Designing a minibinder against the copper resistance protein CopZ

The target is CopZ from Enterococcus, and the site in question is the edge of a β-sheet with a helix lying alongside it. An exposed strand offers backbone hydrogen bonds, but these say little about which partner should make them. The side chains around it are a mixture of charged, polar and nonpolar groups, so a binder has to cover carbon surface without leaving polar atoms cut off from both water and partners. Nothing here has been assayed: all structures and effects on binding are a model's predictions.

Target sequence: MEKTVEMAGLSCEGCAANVRERFEAVAGVQSVSIDLSRKTATVTSDQVVDKAALDQALADTKYKIVNELA

Starting design, 82 residues: SSYIIMYGRMPMKDKNGEEVTVKYYADIYEKNGKWYIFYKYVIKSNKEYKFKKSKISKKSTSEIIKEFKKEIKKEIKKELNQ

In silico complex, binder last:
């Protein structure tokens, strides 16, 4: 499956790398891409990954998911 | 202009049929109508391959990512079968 979310708090390359690292640790995630221009993150997974799982991966950070996209 | 940072894992099989998980990392960006892709992949923890390539293309961000994933999978498969 593939899920794309819109992010807040992505202000720099280091921020993108941190978010990528956190999402890649979520169970079943096989790829993570961060588009800094659009402030979006896309994950692909062999399991269902919902917004709650991604929110939990960001729980102790300044990064927030502000929208789920198609 | 777009700037994309990505990570992926691909479970694949080597020439002996043994399962190998290959990790890849990429920085992908567009400048002056051209896509630049800086990438590396790691087969087992001890062997790292580093590459860069560029493409003259009006492809969308989504299209360039899909094309890159397809191409790197072919490249890694060829490497695993040597």
């Amino acid at each position: 499956m593939e899920k794309t979310v819109e992010m807040a708090g992505l202000s720099c390359e280091g921020c993108a790398a941190n978010v990528r690292e956190r999402f890649e640790a979520v169970a079943g995630v096989q790829s993570v891409s961060i588009d800094l221009s659009r402030k979006t993150a896309t994950v692909t997974s062999d399991q269902v990954v919902d917004k709650a799982a991604l929110d939990q991966a960001l729980a102790d950070t300044k990064y927030k998911i502000v929208n789920e996209l198609a | 202009s777009s700037y994309i940072i990505m990570y992926g894992r691909m479970p694949m099989k080597d020439k002996n049929g043994e399962e190998v998980t290959v990790k890849y990392y990429a920085d992908i960006y567009e400048k002056n109508g051209k896509w630049y892709i800086f990438y590396k992949y790691v087969i087992k923890s001890n062997k790292e391959y580093k590459f860069k390539k560029s493409k003259i293309s009006k492809k969308s961000t989504s299209e360039i990512i899909k094309e890159f994933k397809k191409e790197i999978k072919k490249e890694i498969k060829k490497e695993l079968n040597q």

In the starting model, the binder's first strand runs along the target's edge strand. Binder Y3, I5, Y7 and R9 pair through their backbones with target L36, I34, V32 and Q30, respectively. The side chains of Y3, I5 and Y7 reach toward the target helix that carries E13, R20 and E24, while binder I4 and M6 rest against target D35 and S33. Every change below is in the binder, and each variant is built on and compared with the incumbent, the best design up to that point.

1. Y24E, in the binder's second strand, gives a poorer predicted binder. The tyrosine only grazes target S31, yet with glutamate the model can no longer place the binder reliably. So faint a contact hardly explains that. The ring may instead support the binder's own fold, a job that a charged side chain would do badly.

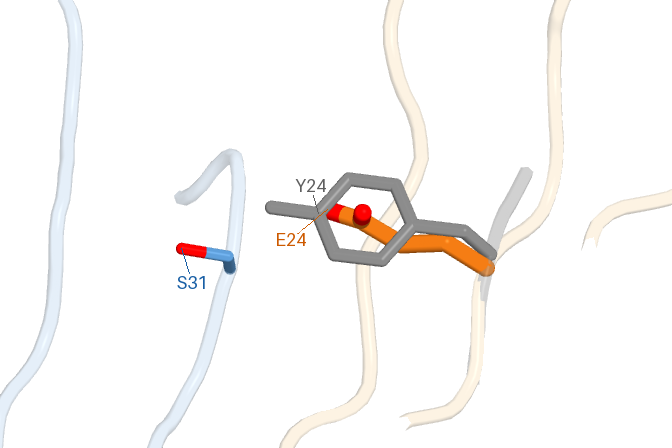
Y24E near target S31, with the old side chain in gray, the new one in orange and the target in blue. Throughout, dashed lines are the polar contacts of just the one model drawn; only those that persist from model to model count as bonds in the text.

2. S1F, at the binder's N-terminus, leaves predicted binding about level. A backbone hydrogen bond to target S37 gives way to a glancing contact, and binder I5 shifts from target E13 to A16. The added ring appears to find no surface worth covering, and the starting design remains the incumbent.

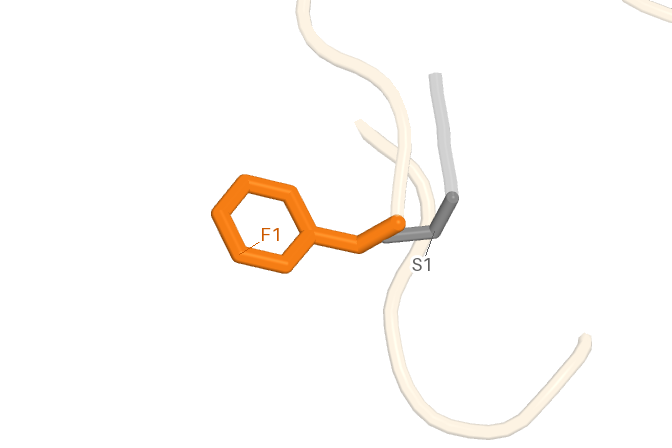
S1F, with no target residue close enough to be drawn.

3. With I4V in the first strand and I65E in the helix, the variant is a far poorer predicted binder. I4 lies against target D35 and I65 just brushes S33 in the incumbent, whereas the variant has no dependable placement. One change trims a nonpolar side chain and the other introduces a charge, and this pairing cannot separate their effects.

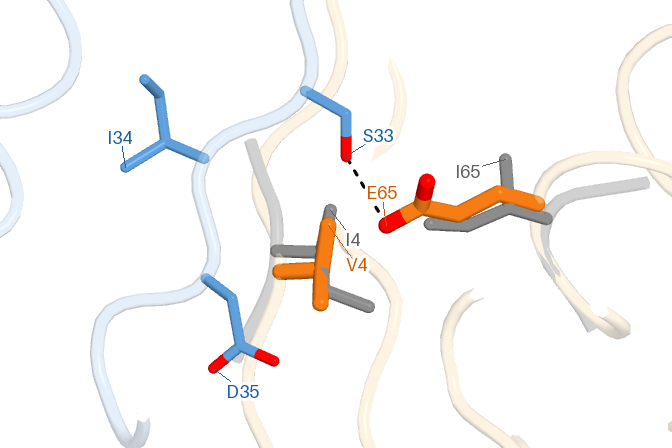
I4V and I65E, with target S33, I34 and D35.

4. Y25W in the second strand and T61S in the helix make a better predicted binder. Tryptophan skims target R20, just as tyrosine does. Serine keeps threonine's faint contact with target R38 and drops the one with D35. These small differences do not account for the gain, and neither change can be credited alone. Both are carried forward in the new incumbent.

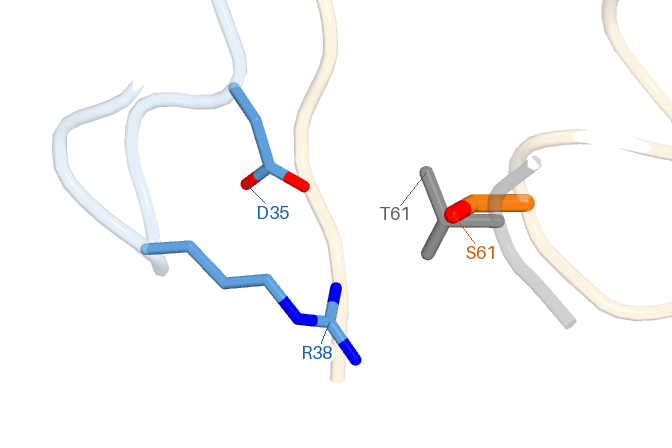
T61S, with target D35 and R38.

5. M6P and W25Q, in the first and second strands, produce a much poorer predicted binder. In the incumbent, M6 rests on target S33 and W25 lies at the edge of R20; the variant cannot be positioned with any certainty. Proline has no amide hydrogen and bends a backbone, so it could distort the pairing strand. Loss of the large ring at position 25 may also contribute.

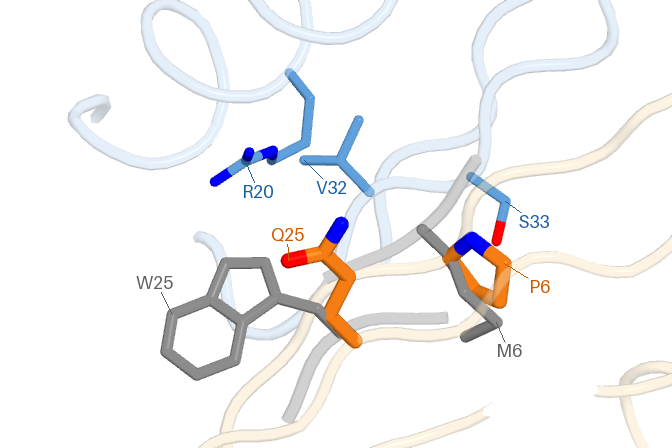
M6P and W25Q, with target R20, V32 and S33.

6. S1T at the terminus and R9Q in the first strand yield neither a better nor a poorer predicted binder. Threonine only brushes target S37, without serine's backbone hydrogen bond. Glutamine keeps arginine's backbone pairing and packing with target Q30 and adds a hydrogen bond to the backbone of V29. A positive charge seems dispensable at position 9, but the incumbent stays.

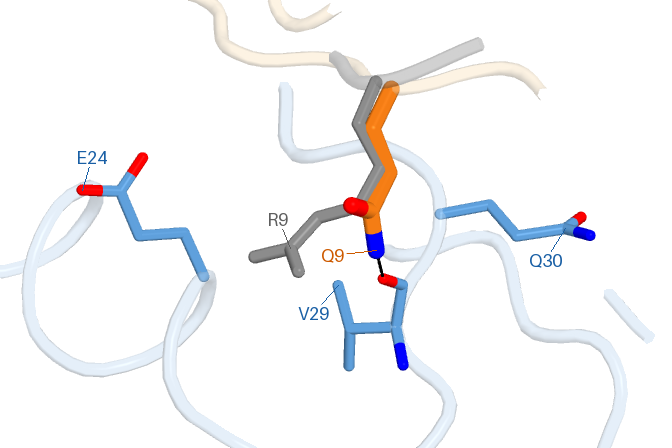
R9Q, with target E24, V29 and Q30.

7. E79R, near the end of the binder's helix, makes little difference to predicted binding. Neither side chain has a lasting contact with the target, which is probably why a full reversal of charge is tolerated. The change is not kept.

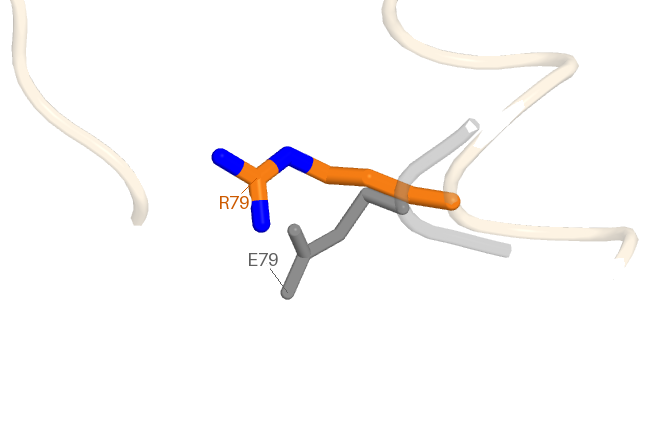
E79R, with no target residue near enough to appear.

8. S1T on its own gives a comparable predicted binder. As in variant 6, the backbone hydrogen bond to target S37 fades to a light touch. Together with S1F, this suggests that the bond, at a probably mobile chain end, is worth little. The incumbent keeps its serine.

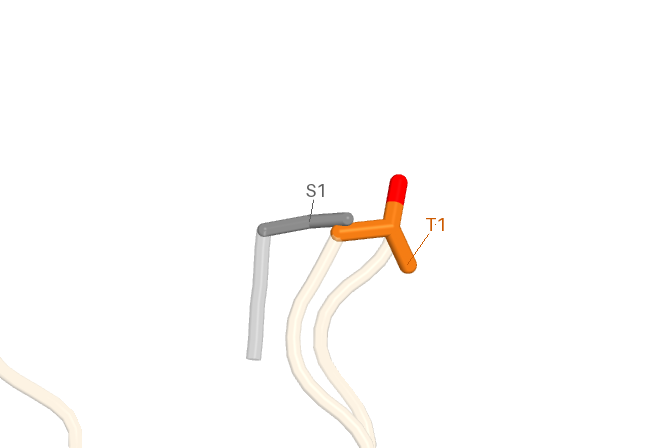
S1T, in a view with no target residue in range.

9. I5T in the first strand and I37L in the third give a far better predicted binder. Isoleucine 5 lies against target E13 and R20. Threonine keeps the backbone pairing with I34, nestles against A16, R20 and I34, and forms a hydrogen bond with R20. Elsewhere, binder Y3 gains contact with target A16 and W25 hydrogen-bonds to E24, while binder K69 loses its bond to S31. Position 37 stays clear of the target with either side chain. Threonine is the likelier cause, since it keeps a strand-friendly branched shape while offering arginine a hydroxyl, though this pair alone cannot establish that. Both changes enter the incumbent.

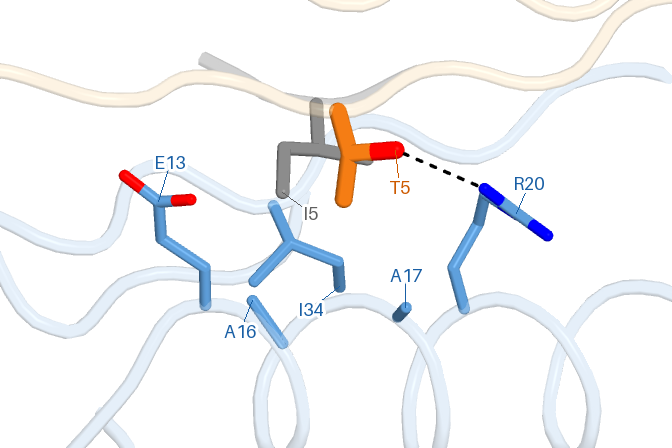
I5T, with target E13, A16, A17, R20 and I34.

10. The variant with D27G and Y29K, both in the second strand, is a much poorer predicted binder. D27 grazes target R20 and Y29 leans on E13, but neither replacement maintains contact with the target. Lysine evidently does not turn the nearby glutamate into a stable salt bridge. The lost ring, the lost acid near R20 and a strand loosened by glycine are all plausible causes.

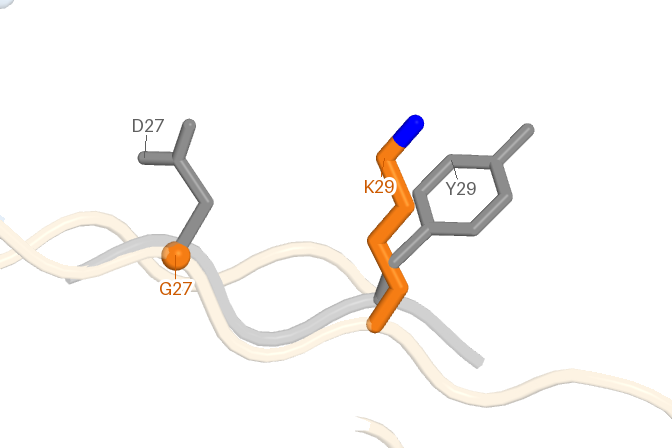
Y29K and D27G, with the old binder laid onto the new pose and no target residue close enough to be drawn.

11. Y3K, early in the first strand, makes a far poorer predicted binder. Tyrosine covers target E13, A16 and L36 and pairs with the backbone of L36. With lysine, the model finds no arrangement it can trust. Although E13 is acidic, this patch seems to need a broad ring across its carbon surface more than a flexible, positive side chain.

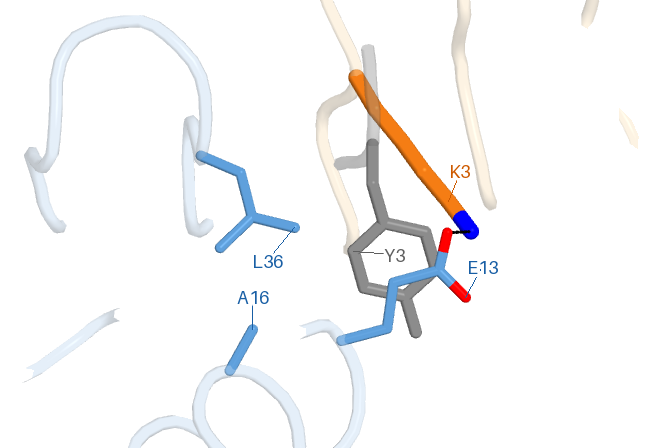
Y3K, with target E13, A16 and L36.

12. I4P and R9H, both in the first strand, result in a much poorer predicted binder. The incumbent has I4 against target D35 and R9 paired with the backbone of Q30, while the variant's placement is uncertain. Position 9 has already accepted glutamine, so suspicion falls on a proline set between two pairing residues, but histidine is not tested separately.

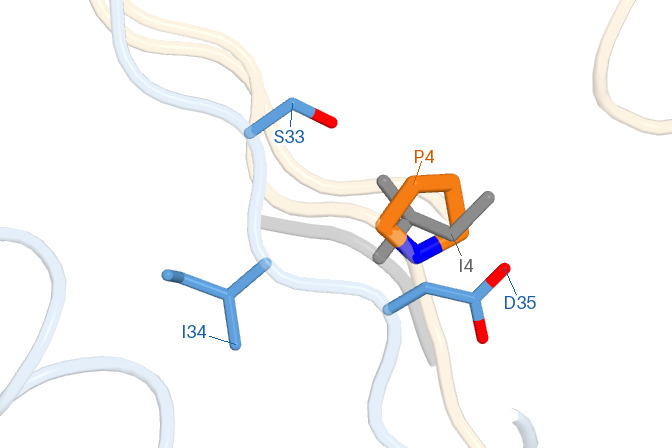
I4P, with the variant laid onto the earlier design's pose beside target S33, I34 and D35.

13. I65E, alone in the binder's helix, gives a better predicted binder. Isoleucine has no persistent target contact in this incumbent, whereas glutamate hydrogen-bonds to target S33. Binder S61 also gains a hydrogen bond to D35, and R9 one to the backbone of V29. A carboxylate can accept a bond from the serine hydroxyl, which isoleucine cannot. The same change is part of variant 3, so that result may reflect I4V or the different sequence around it. E65 joins the incumbent.

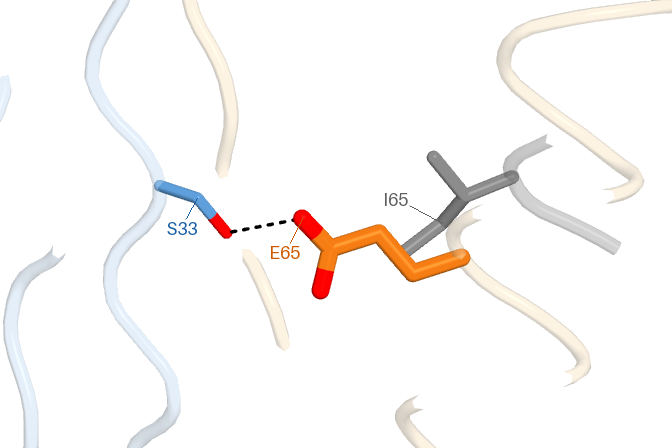
I65E, with target S33.

14. S2G in the terminal loop and Y3F in the first strand make about as good a predicted binder as the incumbent. Glycine gives up a marginal contact with target S37. Phenylalanine reproduces tyrosine's contacts with E13, A16 and L36, backbone pairing included. Set beside Y3K, this suggests that the ring matters and its hydroxyl does not. Neither change is adopted.

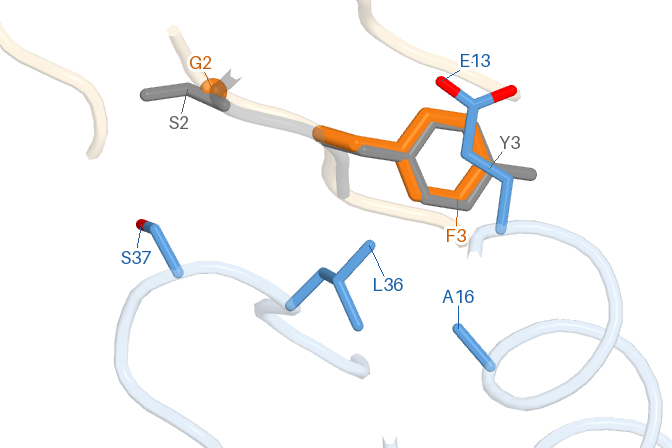
Y3F and S2G, with target E13, A16, L36 and S37.

15. Combining I4P in the first strand with W25L in the second gives a far poorer predicted binder. The incumbent's I4 sits against target D35 and its W25 hydrogen-bonds to E24; the variant has no reliable docking position. Leucine lacks the indole NH needed for that bond, and proline may again disturb the strand. Their shares of the damage are unknown.

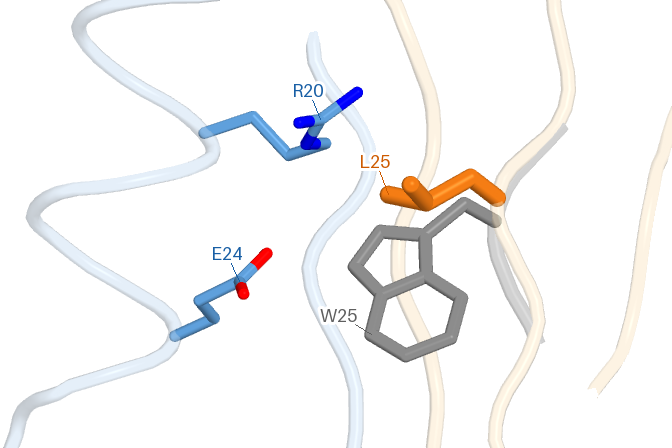
W25L, with the variant laid onto the earlier design's pose beside target R20 and E24.

16. T5I, which restores the original first-strand residue, yields a much poorer predicted binder. Isoleucine retains the backbone pairing with target I34 and rests on A16 and A17, but loses threonine's hydrogen bond to R20 and its packing with R20 and I34. Binder Y3 also loses contact with A16, and S61 its bond to D35. Because L37 is still present, this variant isolates position 5 and supports threonine as the main source of the gain in variant 9. Its smaller size and its hydroxyl probably both help.

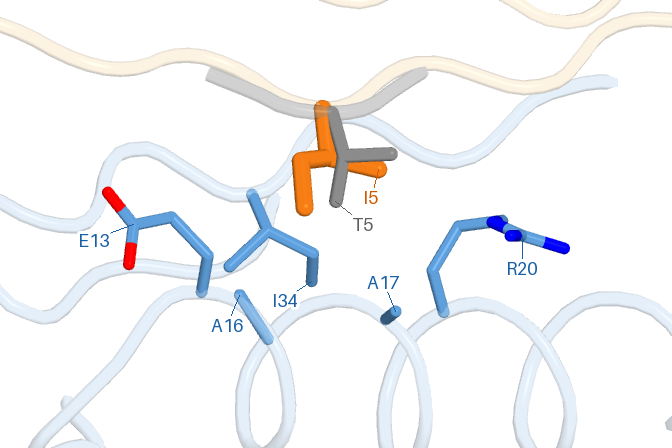
T5I, with target E13, A16, A17, R20 and I34.

The best design overall is variant 13, which carries I5T, Y25W, I37L, T61S and I65E. It is a far better predicted binder than the starting design, and its interface is modelled with confidence.

Final design: SSYITMYGRMPMKDKNGEEVTVKYWADIYEKNGKWYLFYKYVIKSNKEYKFKKSKISKKSSSEIEKEFKKEIKKEIKKELNQ

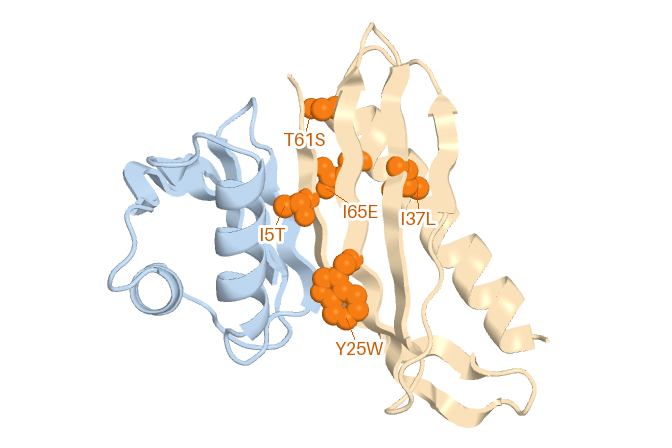
The whole final complex, with the target in pale blue, the binder in pale orange and the side chains that differ from the start as orange spheres.

Against this face of CopZ, the predictions favor a regular binder strand whose positions 3, 5, 7 and 9 pair with the target backbone from L36 to Q30. They favor an aromatic ring at position 3, over target E13, A16 and L36, and the small, polar threonine at position 5, where it can bond to R20. Binder I4, M6 and Y7 complete the packing against target D35, S33 and the R20–E24 patch, though none is varied alone and Y7 is not varied at all. Around the strand, the models favor hydrogen-bonding side chains: binder E65 for target S33 and, on less direct evidence, W25 for E24 and S61 for D35. Positions 1, 2 and 79 look permissive, and position 9 accepts glutamine.

The predictions argue against lysine at position 3, isoleucine at position 5 and glutamate at position 24. They also disfavor proline in the pairing strand, non-aromatic replacements for W25, and the joint loss of D27 and Y29, although each of these lessons rests on paired changes.